# Reading an antibody interface on an Imm33 domain protein

A phenylalanine on a β-strand, keeping company with both hydrophobic and acidic side chains, is the landmark of this site on a bacterial immunity protein Imm33 domain-containing protein. The binder is an antibody Fv.

Target sequence: MINNSDFGGFIVSNNILEGKPIRYTFRDQSSIPQLNGWNLLSIEDDEEYLSDAANFKILGADSIYEIAPVMLEIFEAPYGTDLCWLYEEGVHVGFYDLIEERETTIEEILSSAK

Starting Fv: VH: QVQLQESGPGLVKPSETLSLTCTVSGFGTFFQRLHWVRQAPGKGLEWLGVINRIRYTYYNTPFTSRLTISVDTSKNQFSLKLSSVTAADTAVYYCARMLRTYFDHWGQGTLVTVSS VL: EIVLTQSPDFQSVTPKEKVTITCRASQSVDNLLHWYQQKPDQSPKLLIKHASTLASGIPSRFSGSGSGTDFTLTINSLEAEDAATYYCQQGEEYPFTFGQGTKLEIK

Here is the predicted structure of the unmutated complex.
């Protein structure tokens, strides 16, 4: 069991919960103390979808472990982290840093000076 | 290539609503982290707020009851409304792009004067 | 809310001299402290990001240092074009805040 209130809540698109691929992951500050700042979006989340709060859920670490365990590996990455998920034949193989505009590694993500 | 341009009325009467638009070019508003910052004449910079990619808003504490920030991605427009204005709201208003946690690009600013 | 206090508020400096401006945060902001230059009637311009990294196009006479709560912007060999107001900004938590500014004039 890795569900731990010290991780706080992740914001996740319902499209992801329905099985669509994760495309974007980013960390923003939040004024809501229960949120850890992490957001997960699907490529299926178009502009209209994003404008409706009902399309998102708040998940704890246990639920994240089941659907996107790598998010726990990068959990401590600094605010402003902005990543695109890279896939090969439907399998997650890495991240693209949207700020630096290049492929990146978990080590670089965690050590990013922002 | 990113360009930010503020627009709106330069004069607003007390108790009315100040309404501004930031037009974004070079990129769509989906990928921009756009914030509003203002500067009263002769004074420092004051962060007002932001709307994020999933439309959550964060407003500076003095403005939580009066400020509305919105985005229309189909028009590449980022907007601010500040209700019940007083002379204390006279300022140059900037929209600014945030990368990570710093503002790398600022609009030219637009002066809004609150006067009877 | 994190308060940023700059020192000095104002400084008049002779060209070619070294200038030091400080910014103190009321709580740790790690290295999420950024510096801006604003000339009269202009928008702010990013100088230093993440405490010590020069923004693109910024002359090497500008440097930044510090982490946690105490930060310094240094201008080695001041030039006339450096007359401006300088602001620090923290990106650690909402609400984002700026220092009150340091106005730098040339003697």
């Amino acid at each position: 069991m890795i569900n731990n209130s010290d991780f706080g809540g992740f914001i996740v698109s319902n499209n992801i919960l329905e099985g669509k691929p994760i495309r974007y992951t980013f960390r923003d500050q939040s004024s809501i103390p229960q949120l850890n700042g992490w957001n997960l979006l699907s490529i299926e989340d178009d502009e209209e979808y994003l404008s409706d709060a009902a399309n998102f859920k708040i998940l704890g670490a246990d639920s994240i472990y089941e659907i996107a365990p790598v998010m726990l590996e990068i959990f401590e990455a600094p605010y402003g982290t902005d990543l695109c998920w890279l896939y090969e034949e439907g399998v997650h193989v890495g991240f693209y840093d949207l700020i630096e505009e290049r492929e990146t590694t978990i080590e670089e993500i965690l050590s990013s000076a922002k | 290539q990113v360009q930010l341009q503020e627009s709106g009325p330069g004069l607003v009467k007390p108790s009315e609503t100040l309404s501004l638009t930031c037009t974004v070019s070079g990129f769509g508003t989906f990928f921009q982290r756009l914030h509003w910052v203002r500067q009263a004449p002769g004074k420092g910079l004051e962060w007002l707020g932001v709307i994020n990619r999933i439309r959550y808003t964060y407003y500076n504490t003095p403005f939580t009851s009066r400020l509305t920030i919105s985005v229309d991605t189909s028009k590449n427009q980022f907007s601010l409304k500040l209700s019940s204005v007083t002379a204390a709201d006279t300022a140059v208003y900037y929209c600014a792009r945030m990368l990570r946690t710093y503002f790398d690009h600022w609009g030219q600013g637009t002066l809004v004067t609150v006067s009877s | 809310e994190i308060v940023l206090t700059q020192s000095p508020d104002f400084q008049s400096v002779t060209p070619k001299e070294k200038v030091t401006i400080t910014c103190r945060a009321s709580q740790s902001v790690d290295n999420l402290l950024h510096w801006y230059q604003q000339k009269p009637d202009q928008s702010p311009k990013l100088l230093i990001k993440h405490a010590s990294t020069l923004a693109s196009g910024i002359p090497s006479r500008f440097s930044g240092s510090g982490s946690g709560t105490d930060f310094t912007l240094t201008i080695n060999s001041l030039e006339a074009e450096d007359a401006a107001t300088y602001y620090c900004q923290q990106g650690e938590e909402y609400p984002f805040t700026f220092g009150q500014g340091t106005k730098l004039e040339i003697k």

Every interface here is a computer model, and every effect on binding is predicted from those models, not measured. Antibody residues carry H: or L: for the heavy or light chain, numbered sequentially along each chain, while target residues have no prefix.

That phenylalanine is Phe26. In the starting design, our first lead, H:Arg53 rests against it while pairing with Asp82. CDR-H1 meets Tyr24, CDR-H3 covers Tyr79 and Ile99, and CDR-L3 gathers around Gln29.

## 1. L:p.Gly91Ser

The CDR-L3 edit L:p.Gly91Ser is expected to enhance affinity, and this mutant becomes the current lead. Glycine and serine make the same backbone hydrogen bond to Gln29, so serine may help by making the loop less flexible. Elsewhere, H:Phe30 gains contact with Asp46, and H:Arg100 hydrogen-bonds to the Gly80 backbone.

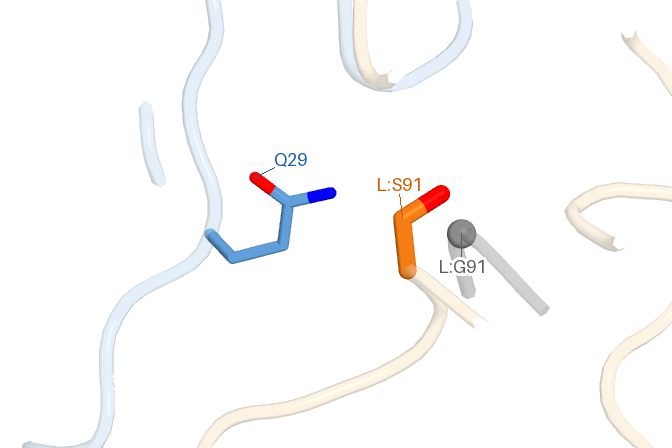
L:p.Gly91Ser beside Gln29, with the old residue in gray, the new side chain in orange and the target in blue. Only one of the repeated predictions is pictured each time, with dashes for its possible hydrogen bonds; the discussion ignores those that don't recur across predictions.

## 2. H:p.Ile54Asn

In CDR-H2, H:p.Ile54Asn is predicted to be severely damaging and is dropped. Isoleucine sits on a hydrophobic patch formed by Ile11, Leu41 and Phe56, whereas the mutant cannot be placed reliably on the target. A polar amide would probably shed water here without finding hydrogen-bond partners in return.

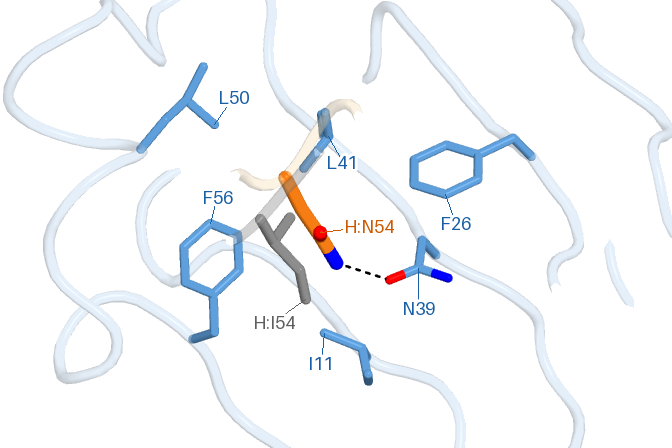
H:p.Ile54Asn with Ile11, Leu41, Phe56 and their neighbours.

## 3. H:p.Thr101Leu

A large loss of affinity is expected from H:p.Thr101Leu, so threonine stays. This CDR-H3 residue lies against Tyr79, and with leucine the model settles on no dependable binding mode. The longer side chain may simply not fit.

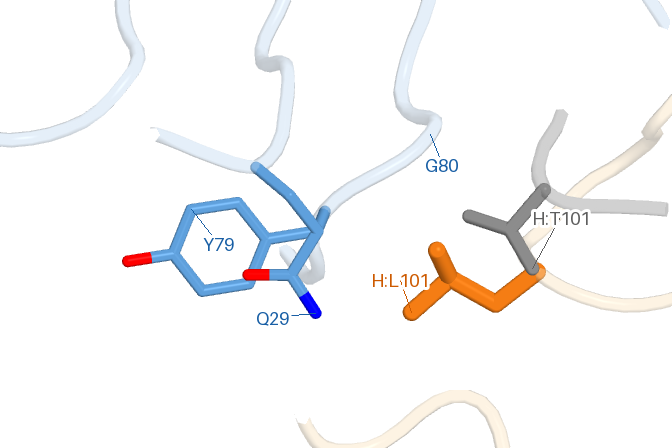
H:p.Thr101Leu near Gln29, Tyr79 and Gly80.

## 4. H:p.Arg100Ser

H:p.Arg100Ser, also in CDR-H3, is predicted to be advantageous and joins the current lead. Arginine forms salt bridges with Asp97 and Glu100, hydrogen-bonds to the Gly80 backbone, and touches Gly80 and Ile99. Serine keeps only the Ile99 contact. Meanwhile, L:His50 gains a hydrogen bond to the Lys114 backbone as L:Asn31 loses one to the Ala113 backbone.

These contacts do not readily explain the gain. Possibly the salt bridges fail to repay the cost of desolvating and immobilizing arginine.

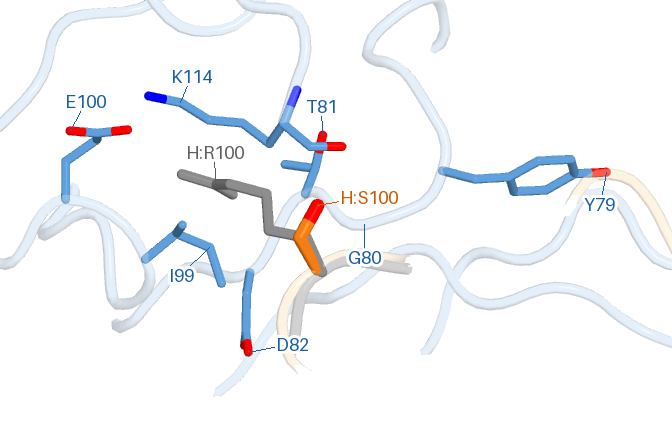
H:p.Arg100Ser amid target residues including Gly80, Ile99, Glu100 and Lys114.

## 5. H:p.Tyr102Lys

H:p.Tyr102Lys is expected to reduce affinity sharply and is not kept. The tyrosine only grazes Ile99, and lysine finds no lasting partner. The effects spread, however: the H:Arg53 salt bridge to Asp28 and the H:Thr73 hydrogen bond to Glu47 disappear, and H:Ser100 shifts from Ile99 to Gly80. This suggests that the ring supports the shape of CDR-H3 and the seating of the Fv.

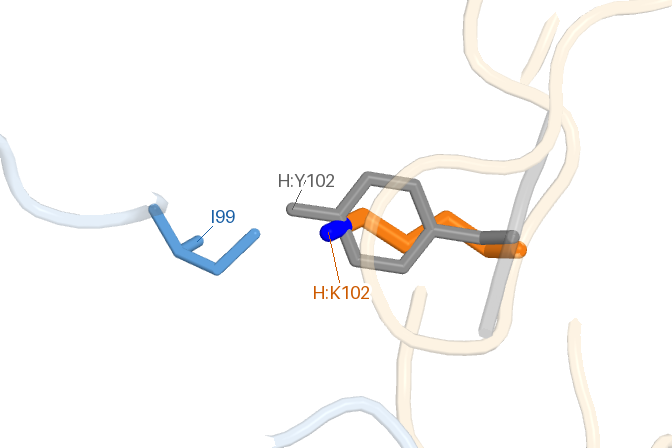
H:p.Tyr102Lys shown with Ile99.

## 6. H:p.Arg53Trp

The prediction for H:p.Arg53Trp in CDR-H2 is highly damaging, leaving the current lead unchanged. Arginine lies on Phe26 and forms salt bridges with Asp28 and Asp82. Tryptophan yields no trustworthy complex, plausibly because a bulky, neutral ring cannot answer those negative charges.

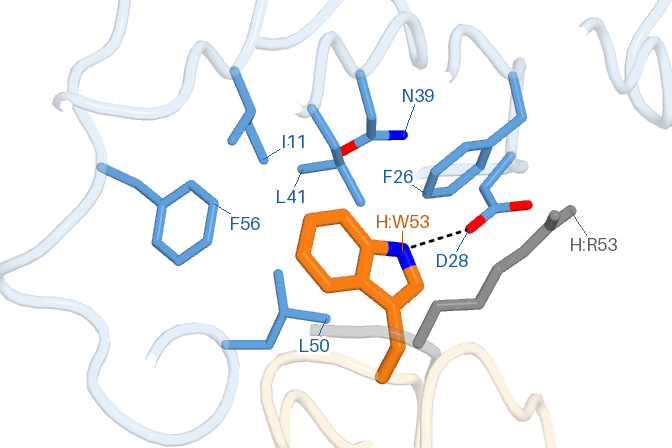
H:p.Arg53Trp with Phe26, Asp28 and surrounding target residues.

## 7. H:p.Tyr58Arg

Affinity is expected to fall steeply with H:p.Tyr58Arg, and the mutant is set aside. Either side chain at this CDR-H2 position touches Ser31, so the contacts leave the loss unexplained. Extra positive charge in an already arginine-rich loop is one possible cause.

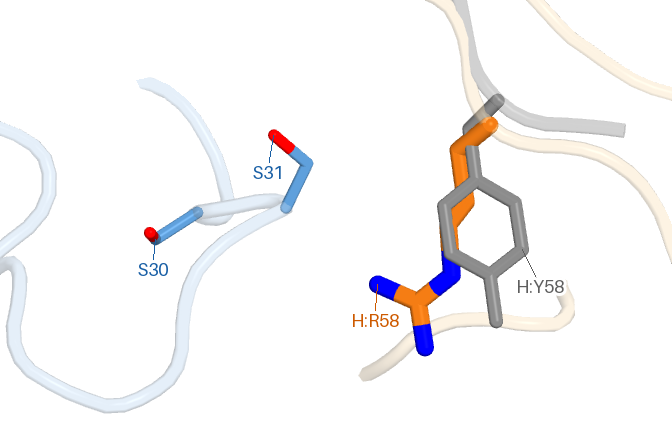
H:p.Tyr58Arg next to Ser30 and Ser31.

## 8. H:p.Phe31Leu

In CDR-H1, H:p.Phe31Leu is expected to enhance affinity and is carried forward. Phenylalanine meets only Tyr24, while leucine also reaches Leu41 and Leu50, apparently settling into a hydrophobic recess better than a flat ring can.

Its neighbours engage too. H:Thr29 and the H:Phe30 backbone now hydrogen-bond to Glu47, in place of the framework residue H:Thr73, and H:Phe30 leans on Tyr24.

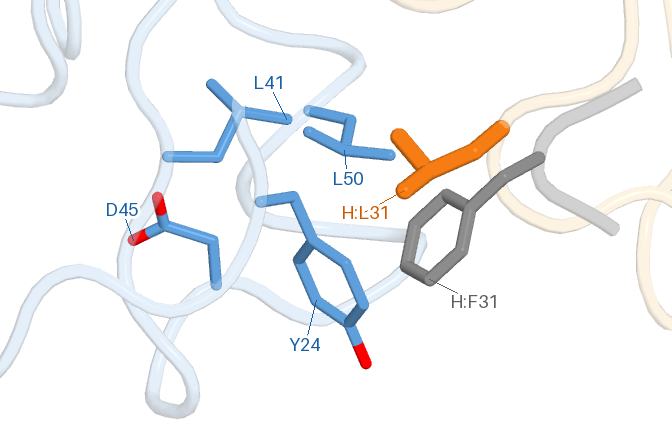
H:p.Phe31Leu among Tyr24, Leu41, Asp45 and Leu50.

## 9. H:p.Tyr58Glu

H:p.Tyr58Glu is predicted to be tolerated but no better, so the current lead keeps tyrosine. Glutamate maintains contact with Ser31 and adds hydrogen bonds to its side chain and backbone. Those bonds may merely replace ones that both partners would otherwise make with water.

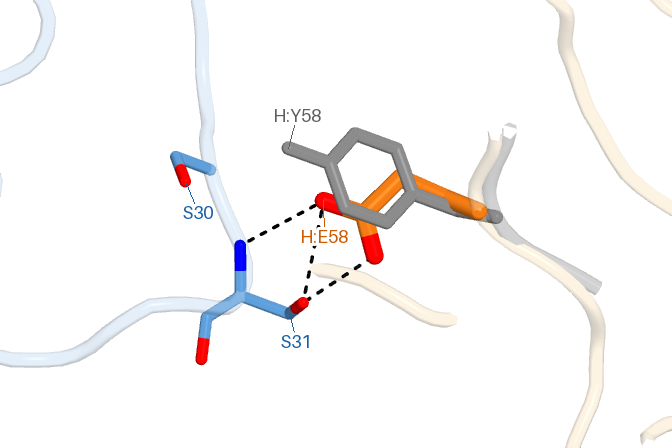
H:p.Tyr58Glu alongside Ser30 and Ser31.

## 10. H:p.Leu31Ile

The isomer swap H:p.Leu31Ile is expected to reduce affinity, and leucine stays. Isoleucine holds on to Tyr24 but loses Leu41 and Leu50, echoing the original phenylalanine. Shape seems to matter here: leucine branches farther from the backbone, which probably puts its methyl groups within reach of the target's leucines.

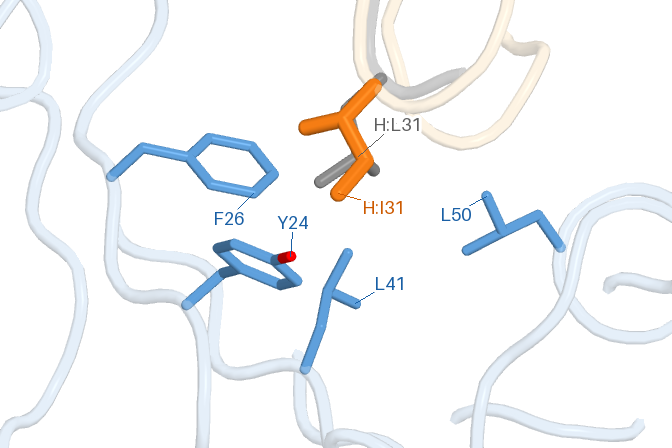
H:p.Leu31Ile with Tyr24, Phe26, Leu41 and Leu50.

## 11. H:p.Thr101Val

Little change in affinity is expected from H:p.Thr101Val, which is not adopted. Valine meets Tyr79 as threonine does, though L:His50 no longer rests against Lys114. Valine has nearly threonine's shape without the hydroxyl, so together with the leucine mutant this suggests that size matters more than polarity.

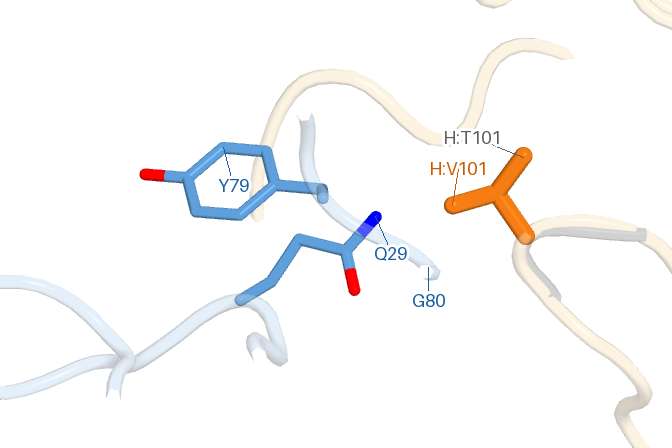
H:p.Thr101Val beside Gln29, Tyr79 and Gly80.

## 12. H:p.Leu99Ile

H:p.Leu99Ile in CDR-H3 is predicted to be tolerated, and the current lead stands. Leucine sits against the target's Ile99, whereas isoleucine only brushes it. H:Ser100 also loses touch with Ile99, while L:Tyr94 picks up Ser31. Either these changes offset each other or close packing here contributes little.

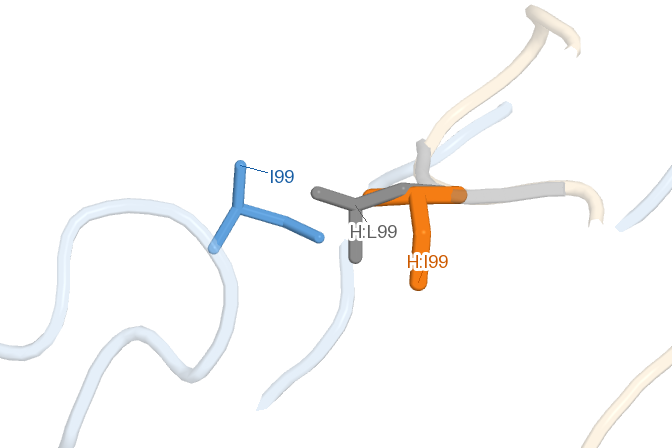
H:p.Leu99Ile opposite the target's Ile99.

## 13. H:p.Thr29His

Back in CDR-H1, H:p.Thr29His is predicted to be damaging and is left behind. Threonine's hydrogen bond to Glu47 gives way to a glancing contact between histidine and Tyr24. H:Thr73 regains its bond to Glu47, but H:Phe30 loses both its Tyr24 contact and its backbone bond to Glu47, and H:Leu31 parts from Leu50. The larger ring appears to unseat the loop.

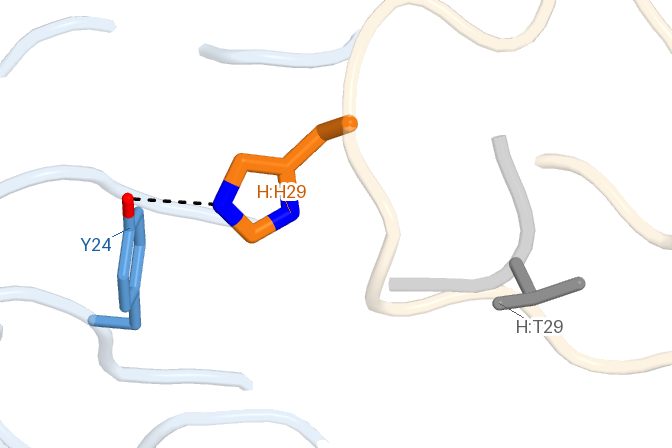
H:p.Thr29His near Tyr24, with the old binder superimposed on the new pose.

## 14. H:p.Arg53Tyr

H:p.Arg53Tyr is expected to reduce affinity greatly, so arginine remains. Tyrosine still lies on Phe26 and even touches and hydrogen-bonds to Asp82, but arginine's salt bridges are gone. H:Leu31 also loses Leu41 and Leu50, and L:His50 its packing against Lys114.

New contacts appear, with H:Arg33 pairing with Asp82 and H:Tyr56 meeting Ile11. Even so, a neutral aromatic again looks like a poor substitute for a flexible cation.

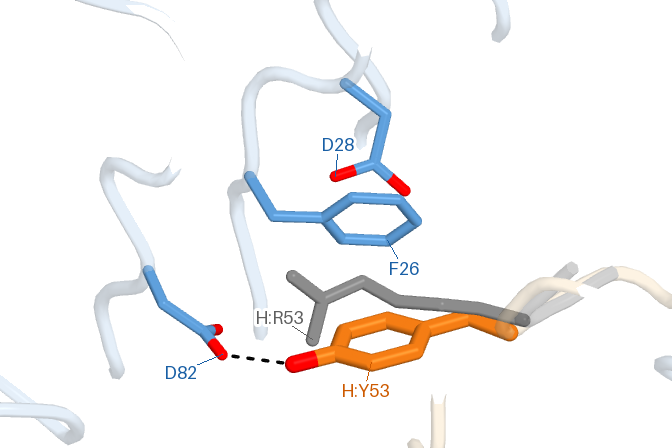
H:p.Arg53Tyr with Phe26, Asp28 and Asp82.

## 15. H:p.Phe30Tyr

The predicted effect of H:p.Phe30Tyr is neutral, and the current lead retains phenylalanine. Either ring nestles among Tyr24, Asp46, Glu47 and Leu50, with the backbone bond to Glu47 intact. Tyrosine adds a hydrogen bond to the Asp45 backbone without evident benefit, suggesting that the ring does most of the work.

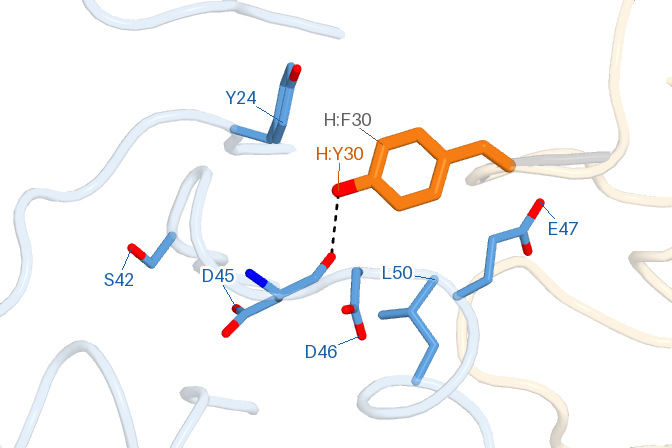
H:p.Phe30Tyr among target residues including Tyr24, Asp45, Asp46, Glu47 and Leu50.

## 16. H:p.Arg53Lys

H:p.Arg53Lys is predicted to be tolerated, without displacing the current lead. Lysine preserves the Phe26 contact and the Asp82 salt bridge but gives up Asp28. Packing of H:Arg33 on Asp28 and of L:His50 on Lys114 also lapses. Set against tryptophan and tyrosine, this points to a slender, positive side chain reaching Asp82 as the main requirement.

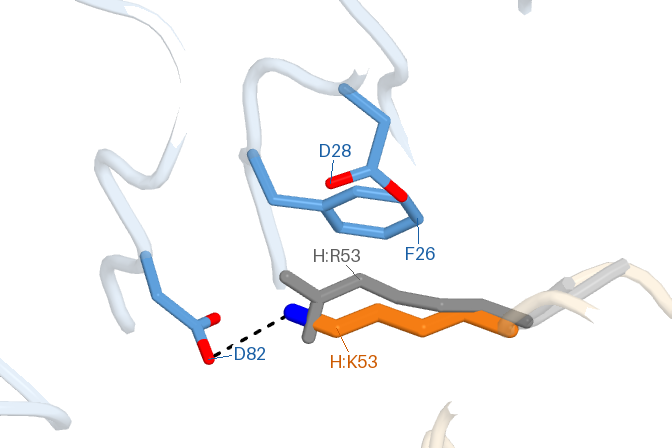
H:p.Arg53Lys facing Phe26, Asp28 and Asp82.

## The resulting design

The best design overall is mutant 8, which combines L:p.Gly91Ser, H:p.Arg100Ser and H:p.Phe31Leu. It is predicted to bind far better than the starting Fv, and its interface is modelled with confidence.

Final Fv: VH: QVQLQESGPGLVKPSETLSLTCTVSGFGTFLQRLHWVRQAPGKGLEWLGVINRIRYTYYNTPFTSRLTISVDTSKNQFSLKLSSVTAADTAVYYCARMLSTYFDHWGQGTLVTVSS VL: EIVLTQSPDFQSVTPKEKVTITCRASQSVDNLLHWYQQKPDQSPKLLIKHASTLASGIPSRFSGSGSGTDFTLTINSLEAEDAATYYCQQSEEYPFTFGQGTKLEIK

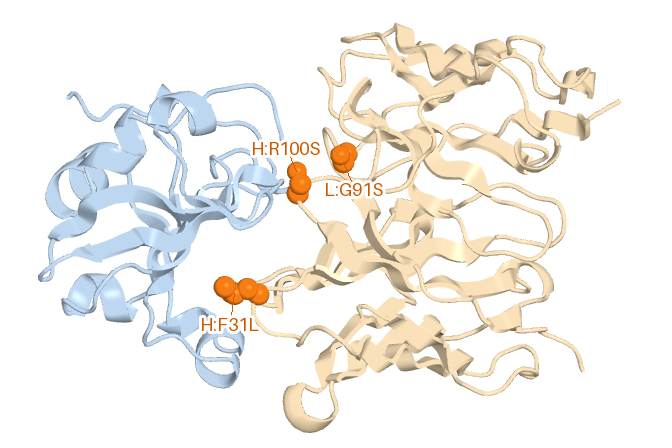
The whole final complex, with the target in pale blue, the binder in pale orange and side chains that differ from the start as orange spheres.

## What this target wants from a binder

The predictions favor a hydrophobic grip on the target's strands, with a well-placed charge beside it. That means H:Ile54 on Ile11, Leu41 and Phe56, H:Leu31 on Tyr24, Leu41 and Leu50, and arginine or lysine at H:53, crossing Phe26 to Asp82. CDR-H1 adds phenylalanine or tyrosine at H:30, with H:Thr29 hydrogen-bonding to Glu47.

Elsewhere they favor compact side chains: serine at H:100 near Ile99, threonine or valine at H:101 against Tyr79, and serine at L:91 by Gln29. H:Tyr102 seems worth keeping for support, while H:99 accepts leucine or isoleucine and H:58 accepts tyrosine or glutamate.

They disfavor aromatics at H:53, asparagine at H:54, histidine at H:29, phenylalanine or isoleucine at H:31, and leucine at H:101. Although the site is acidic, positive charge is not welcome everywhere: arginine at H:58 or H:100 and lysine at H:102 are all expected to cost affinity.